# Mutating a nanobody against a Streptomyces anti-anti-sigma factor

Target, an anti-anti-sigma factor sequence from an unclassified Streptomyces: MTDAPPARILRLSSTLIGPDALKITVRGELDVDSAPEFQDAVAEQLTAHAGLRSLHVDCGGLALCDSMGLSALLMVHRRTSTLGVRLHLEERPPALDRLLTVTGTLEHLTAPPVPPRLPLH

Starting nanobody: QVQLVETGGGLVQAGGSLRLSCATSGFSISSRGMGWYRQAPGKERELVASINIYGSTNYADSVKGRFTISRDNAKNTISLEMNSLKPDDTAVYYCNIVYGKHLVEENWGQGTQVTVSS

Backbone model:
């Protein structure tokens, strides 16, 4: 059995998980070689799905995310923010959380919109 | 909660016709491009027909002129009219949202079997 893709090859899949919620699952390595493919895939989905309110990126299968992978996530975040689509980065491996922490991007990429906190209403 | 239910398959003689139907729930097809895929034994699933939100259609070369996709947004259904069927059209047929070329679709219905005998 030799036809399985190498674990490092970027593999993307998708499904609607609600009427206006799309999930993209990311497996493999997100780096300089694969970041353009990831960005293009997200852009294609945001164009193809009218009226999305949220995009959920399941990161549980990421084997690697380097600084170029981080740059791709930041660009995706900018695009979803411009379109009013809430980005959720889910199932983040510990290494990704560490990268986001040391670069100071964790809150930017993962904070929800200001939640309804008591008394700010 | 997103569900796709395919019906209308069956056994037909070569040259025959079938009409497949796909009932969807949990989302509105009016805001999504939709398609019919098929998977023959031992083969990868392939897109055979698609229809965008404006009604523009595309077909795989192997079915062009023989198959017609349509959408009924009010009923949340899509259909595939299959004419001049050939044994090579034998497959399980599935409907889904068309997610584009970069992604593999994750959520599938059970499909409907089409068998074309010679």
């Amino acid at each position: 059995m030799t036809d399985a893709p190498p674990a490092r090859i970027l593999r993307l899949s998708s499904t609607l998980i609600g009427p206006d919620a799309l999930k993209i699952t990311v497996r493999g390595e997100l780096d300089v070689d694969s970041a353009p493919e990831f960005q293009d895939a997200v852009a294609e989905q945001l164009t193809a799905h009218a009226g999305l309110r949220s995009l959920h990126v399941d990161c549980g299968g990421l084997a690697l995310c380097d600084s170029m992978g981080l740059s791709a996530l930041l660009m995706v975040h900018r695009r979803t923010s411009t379109l009013g689509v809430r980005l959720h980065l889910e199932e983040r491996p510990p290494a990704l959380d560490r990268l986001l922490t040391v670069t100071g991007t964790l809150e930017h990429l993962t904070a929800p919109p200001v939640p309804p906190r008591l008394p700010l209403h | 909660q997103v569900q796709l239910v395919e019906t209308g398959g069956g056994l037909v003689q070569a040259g025959g016709s079938l009409r497949l139907s796909c009932a969807t729930s949990g989302f509105s097809i009016s805001s999504r491009g939709m398609g019919w895929y098929r998977q023959a034994p031992g083969k990868e699933r392939e897109l055979v027909a698609s229809i965008n939100i404006y009604g523009s259609t595309n077909y795989a070369d192997s079915v062009k002129g023989r198959f017609t996709i349509s959408r009924d947004n009010a009923k949340n259904t899509i259909s595939l009219e299959m004419n001049s069927l050939k044994p090579d059209d034998t497959a399980v047929y599935y409907c889904n949202i068309v997610y584009g070329k970069h992604l593999v679709e994750e959520n599938w219905g059970q499909g409907t079997q089409v068998t074309v005998s010679s």

The target site comprised strand residues between Leu12 and Thr25, a helical face from Glu37 to Ala48, and loop residues Pro19, Asp20 and His49 to Leu52. Numbering ran sequentially along each chain, without an antibody scheme.

All structures were computed, so every effect on binding is a prediction, not a measurement. Each trial made one binder mutation in the parent sequence, meaning the best design up to that point. The starting nanobody could not be placed reliably on the target.

## 1. p.Glu106Arg

The p.Glu106Arg variant was predicted to engage the target less strongly than the parent sequence did. The mutation turned a negative charge in CDR3 into a positive one. Neither design had a dependable binding mode, so contacts could not explain the decline.

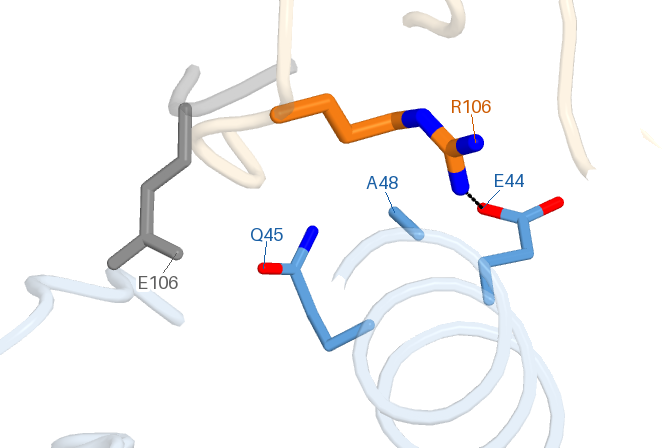
Binder p.Glu106Arg, with the old binder overlaid on the new pose, the old side chain gray, the new one orange, and target Glu44, Gln45 and Ala48 blue. Throughout, dashed lines are the polar contacts of just the one model drawn; some don't hold up in repeat predictions, and the text doesn't count them.

## 2. p.His102Lys

Introducing p.His102Lys lowered the binder's predicted affinity. A flexible, positively charged chain replaced an imidazole ring in CDR3. The binder's placement stayed uncertain, leaving no contacts to compare.

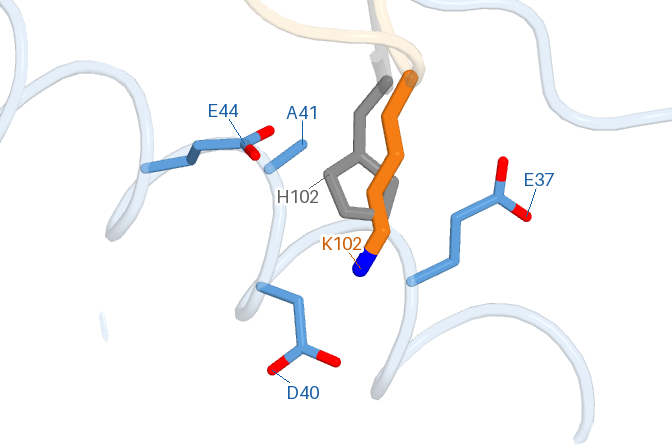
Binder p.His102Lys with target Glu37, Asp40, Ala41 and Glu44.

## 3. p.His102Gly

In the models, p.His102Gly seemed unfavorable to binding. Removing the side chain also left the complex unsettled. Since lysine and glycine both fell short, histidine itself may have offered something useful.

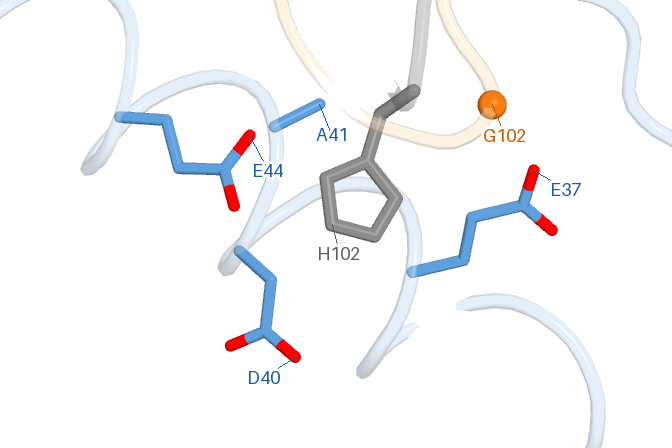
Binder p.His102Gly with target Glu37, Asp40, Ala41 and Glu44.

## 4. p.Val104Asp

The p.Val104Asp variant looked, by prediction, like a worse binder than the parent sequence. Aspartate brought a charge into CDR3 and generally suits extended backbones less well than valine, but no reliable structure confirmed either cause. The starting design remained the parent sequence.

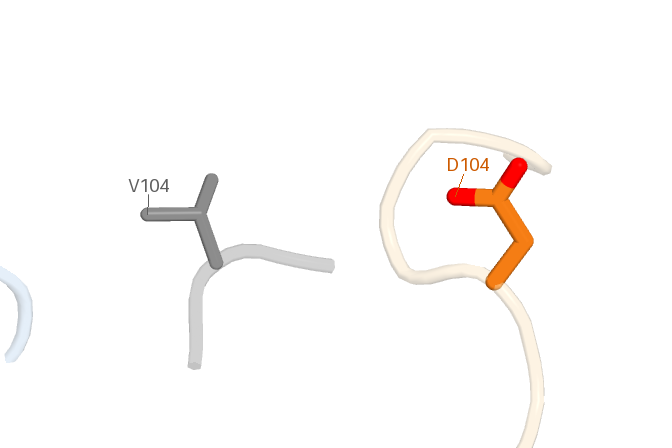
Binder p.Val104Asp, with the old binder overlaid on the new pose.

## 5. p.Arg32Tyr

The p.Arg32Tyr variant showed far better computed binding and became the parent sequence. A well-defined complex appeared, with Tyr32 of CDR1 nestled against target Leu16, His49, Gly51 and Leu52 and hydrogen-bonded to the backbone of target Pro19 and Gly51. Tyrosine probably suited this partly nonpolar patch better than charged, flexible arginine, offering a rigid ring to the leucines and a hydroxyl to the backbone.

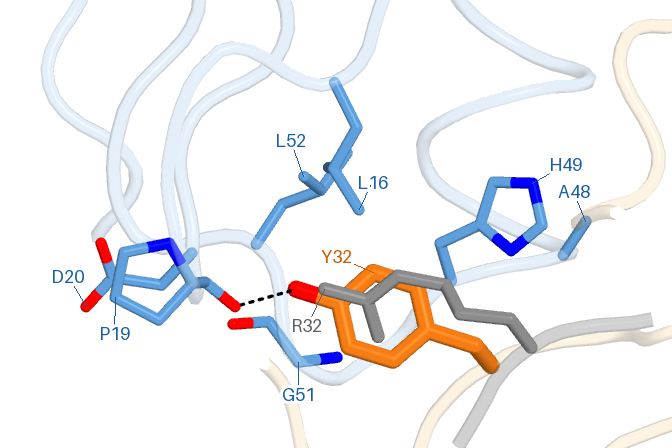
Binder p.Arg32Tyr with target Leu16, Pro19, His49, Gly51 and Leu52.

## 6. p.Tyr99Pro

Mutation p.Tyr99Pro was expected to weaken binding greatly. Tyr99 in CDR3 had rested against target Ser14 and Thr15, with its backbone hydrogen-bonded to target Gln45. With proline, the binder lost its defined placement. Proline removes both the aromatic ring and the backbone NH and restricts the loop's shape, and any of these could have contributed.

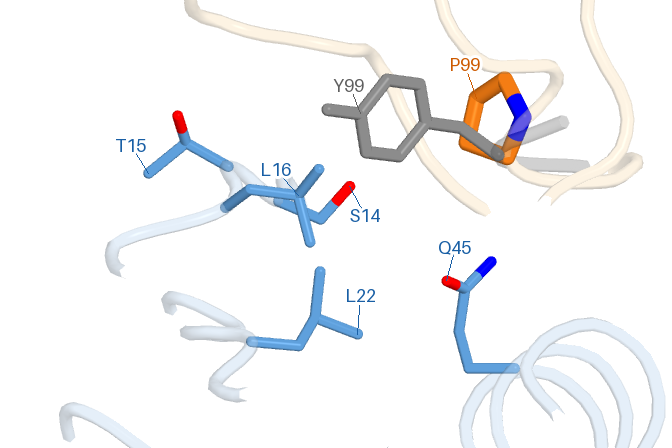
Binder p.Tyr99Pro with target Ser14, Thr15, Leu16, Leu22 and Gln45.

## 7. p.Tyr32Ala

The p.Tyr32Ala variant was predicted to engage the target far less strongly than the parent sequence did. The complex became uncertain again. A methyl group presumably could not span target Leu16, His49 and Leu52 or replace the hydrogen bonds. This suggested that the earlier gain required what tyrosine added, beyond the removal of arginine.

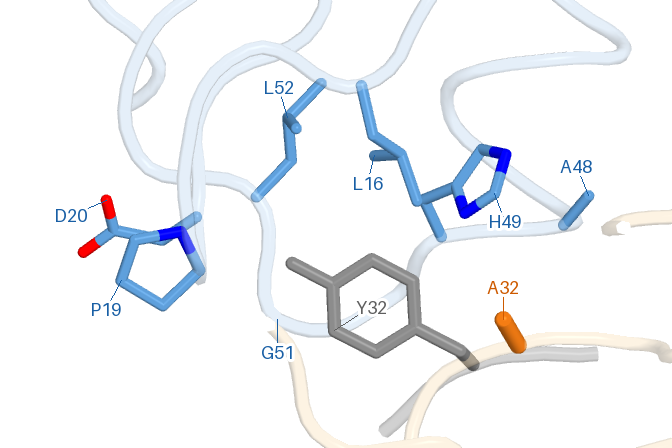
Binder p.Tyr32Ala with target Leu16, Pro19, His49, Gly51 and Leu52.

## 8. p.Gly33Ala

Introducing p.Gly33Ala raised predicted affinity greatly, and the mutation was carried forward. The backbone of this CDR1 residue kept its hydrogen bonds to target His49 and the Ala48 backbone, while alanine added nonpolar contact with Ala48. In CDR3, binder His102, Leu103 and Glu106 gained contact with target Asp40, Ile24 and Ser14, respectively. The methyl group may have filled a small gap and stiffened the backbone, seating the whole binder better.

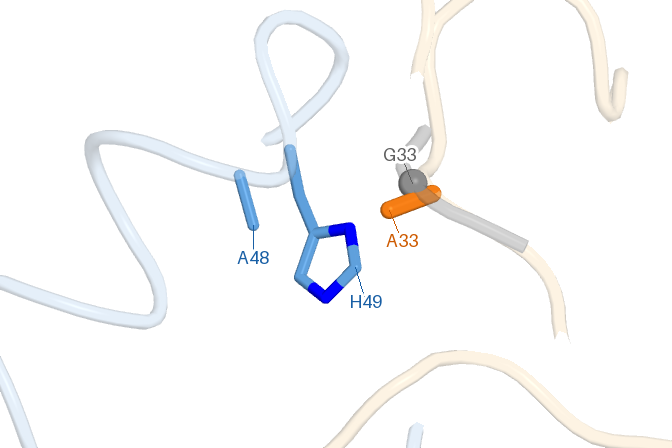
Binder p.Gly33Ala with target Ala48 and His49.

## 9. p.Val98Ala

Placed in the new parent sequence, p.Val98Ala seemed highly unfavorable to modelled binding. The backbone of this CDR3 residue kept its hydrogen bond to target His49 but lost the one to Gln45. Binder Leu103 gained contact with target Ser13 as Val104 lost it, and binder Glu106 lost its interactions with target Thr15 and Thr25. Because valine had met the target only through its backbone, its branched side chain probably supported the loop's shape.

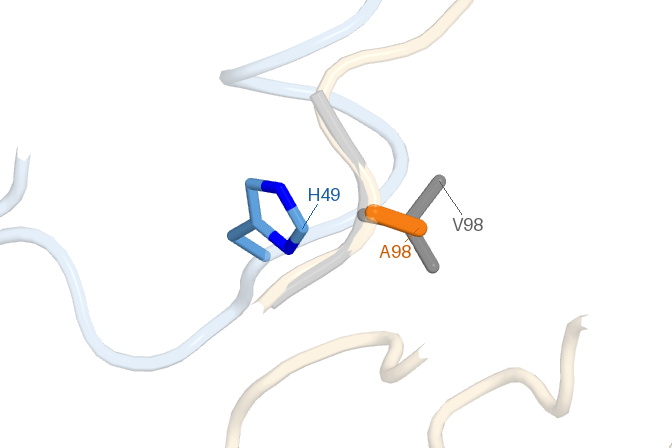
Binder p.Val98Ala with target His49.

## 10. p.Ser31Asn

The p.Ser31Asn variant looked about as good a binder as the parent sequence in the predictions, and was not retained. Both CDR1 residues touched target Ala50 and formed backbone-to-backbone hydrogen bonds with Ala50 and Gly51, although binder Asn107 lost contact with target Thr15. Reliance on the main chain likely explained the tolerance for another small polar residue.

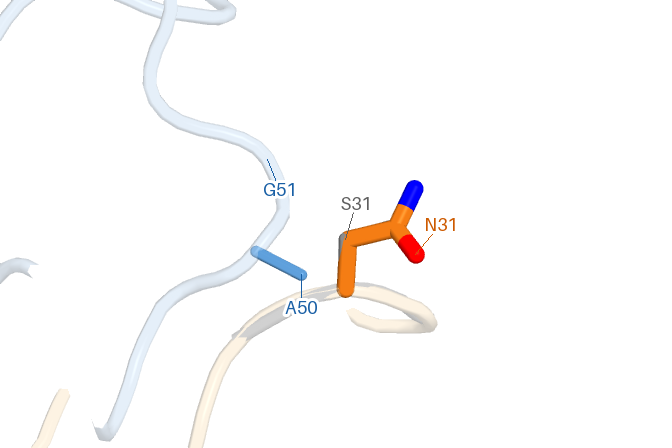
Binder p.Ser31Asn with target Ala50 and Gly51.

## 11. p.His102Ser

The p.His102Ser variant showed far poorer computed binding. Histidine had lain against Glu37, Asp40 and Ala41 of the target helix, whereas serine only grazed target Leu12, Glu37 and Ala41. Binder Tyr99 gained contacts with target Leu22 and Gln45, but the backbone hydrogen bonds from binder Ala33 to target Ala48 and binder Val98 to target Gln45 disappeared. Serine was probably too small to cover this acidic stretch.

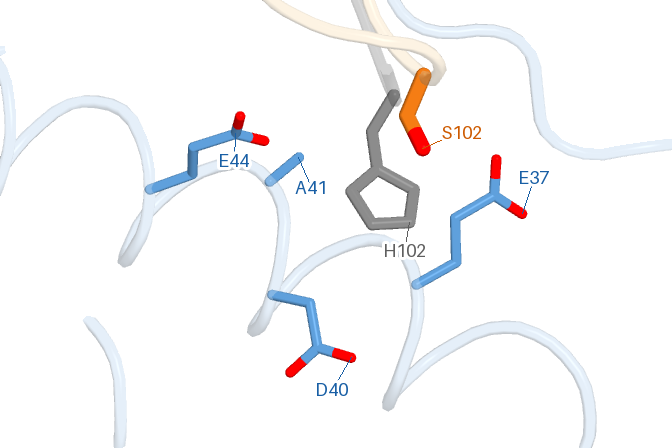
Binder p.His102Ser with target Glu37, Asp40, Ala41 and Glu44.

## 12. p.Tyr32His

The p.Tyr32His variant was predicted to engage the target much less strongly than the parent sequence did. Although it kept an aromatic ring, it had no trustworthy binding mode. The smaller, more polar imidazole probably matched target Leu16 and Leu52 poorly and lacked tyrosine's reach toward the Pro19 backbone.

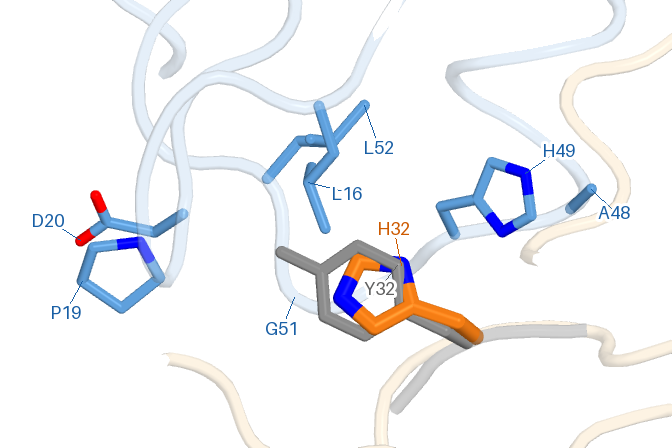
Binder p.Tyr32His overlaid on the earlier design's pose, with target Leu16, Pro19, His49, Gly51 and Leu52.

## 13. p.Glu106Tyr

Introducing p.Glu106Tyr sharply lowered predicted affinity. Glutamate had lain along target Ser13 to Thr15, forming a salt bridge with Lys23, hydrogen bonds to Ser13 and Thr25, and a backbone pairing with Ser14. Tyrosine held no consistent contact, and binder Leu103 also parted from target Leu12 and Ile24. A bulky neutral ring apparently could not replace a carboxylate among these hydroxyl groups and the lysine.

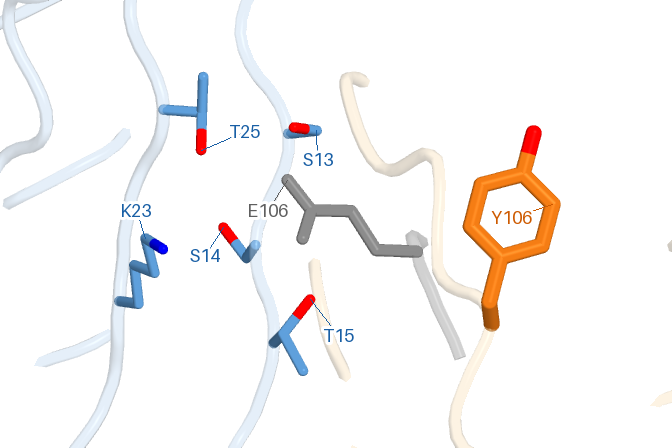
Binder p.Glu106Tyr with target Ser13, Ser14, Thr15, Lys23 and Thr25.

## 14. p.Leu103Gln

In the models, p.Leu103Gln seemed unfavorable to binding. This CDR3 leucine had bridged the target's strands and helix, touching Leu12, Ser14, Ile24, Ala41 and Gln45. Glutamine only brushed target Ser13 and Ser14, and binder Val104 lost its backbone pairing with target Leu12. The polar amide was probably a poor match for this largely hydrophobic surface.

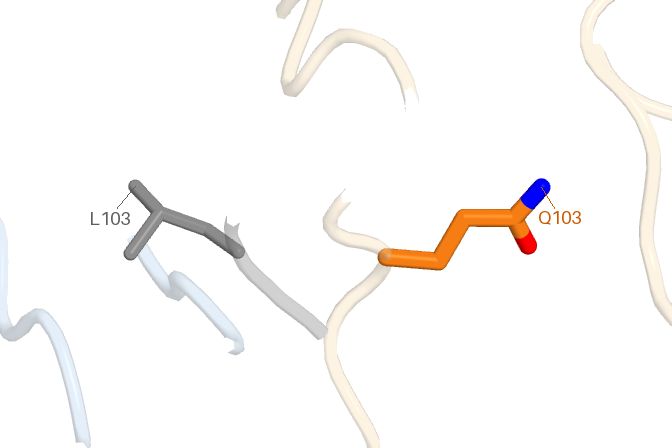
Binder p.Leu103Gln, with the old binder overlaid on the new pose.

## 15. p.Phe27Leu

The p.Phe27Leu variant looked, by prediction, like a far worse binder than the parent sequence. Phe27 in CDR1 had covered target Leu16 and Pro19, while leucine reached only Leu16. Binder Val2 lost contact with target Gly18, and binder Tyr99 lost its interactions with target Thr15 and the Leu16 backbone. Hydrophobicity alone appeared insufficient, perhaps because a broad aromatic face fits proline particularly well.

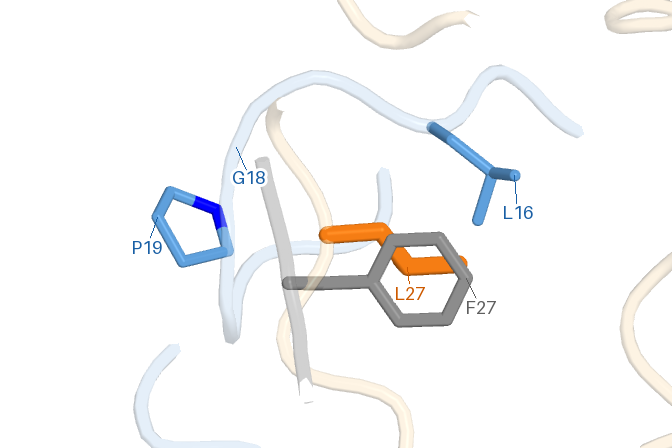
Binder p.Phe27Leu with target Leu16, Gly18 and Pro19.

## 16. p.Glu105Gly

Mutation p.Glu105Gly was expected to improve binding and was kept. At this CDR3 position, both residues only skimmed target Ser14. Binder Val2 lost contact with target Gly18, and binder Tyr32 and Tyr99 lost hydrogen bonds to the target backbone at Gly51 and Leu16, respectively. The contacts therefore did not explain the gain, though glycine may have eased loop strain or removed an unhelpful charge.

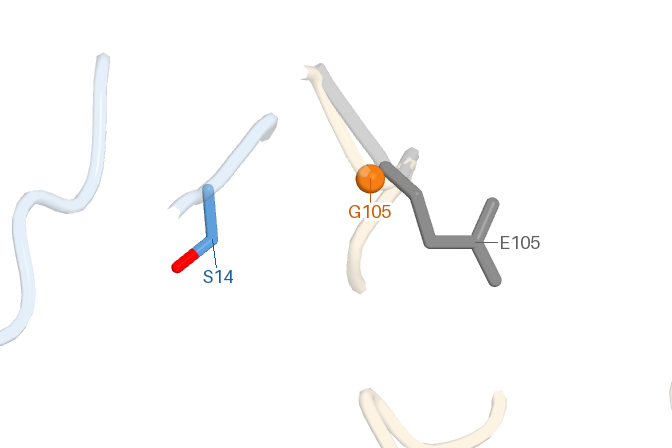
Binder p.Glu105Gly with target Ser14.

## Final design and the target's preferences

The best design carried p.Arg32Tyr+p.Gly33Ala+p.Glu105Gly. It had a confidently modelled interface and was predicted to bind far better than the starting nanobody.

Final sequence: QVQLVETGGGLVQAGGSLRLSCATSGFSISSYAMGWYRQAPGKERELVASINIYGSTNYADSVKGRFTISRDNAKNTISLEMNSLKPDDTAVYYCNIVYGKHLVGENWGQGTQVTVSS

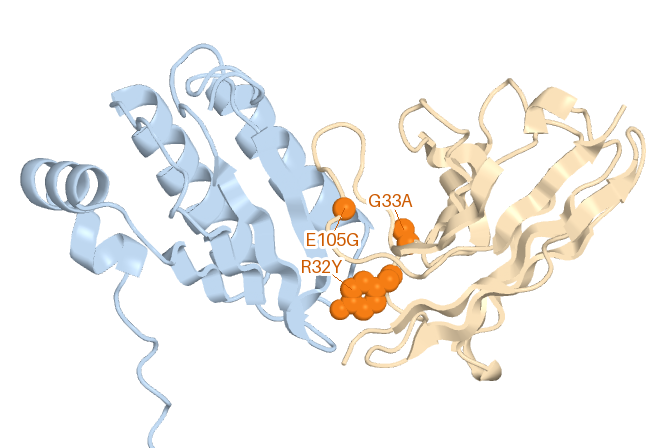
The whole final complex, with the target pale blue, the binder pale orange and side chains that differ from the start as orange spheres.

In the binder's CDR1, the predictions favored large aromatics around target Leu16 and Pro19: phenylalanine at 27 and tyrosine, with its ring and hydroxyl, at 32. Alanine was preferred to glycine at 33, beside target Ala48, while position 31 accepted serine or asparagine.

In CDR3, they favored histidine at 102 against the acidic helix, hydrophobic leucine at 103 between helix and strands, and negatively charged glutamate at 106 near target Lys23. Branched Val98 and Val104 and aromatic Tyr99 all supplied backbone hydrogen bonds and were best left in place. Glycine was preferred to glutamate at 105, which hardly met the target.

The predictions argued against shrinking binder residues 27, 32, 98 or 102, placing proline at 99, making 103 or 104 polar, or giving up the carboxylate at 106. Positive side chains at 32, 102 and 106 were also disfavored, although those designs lacked a reliable structure to show why.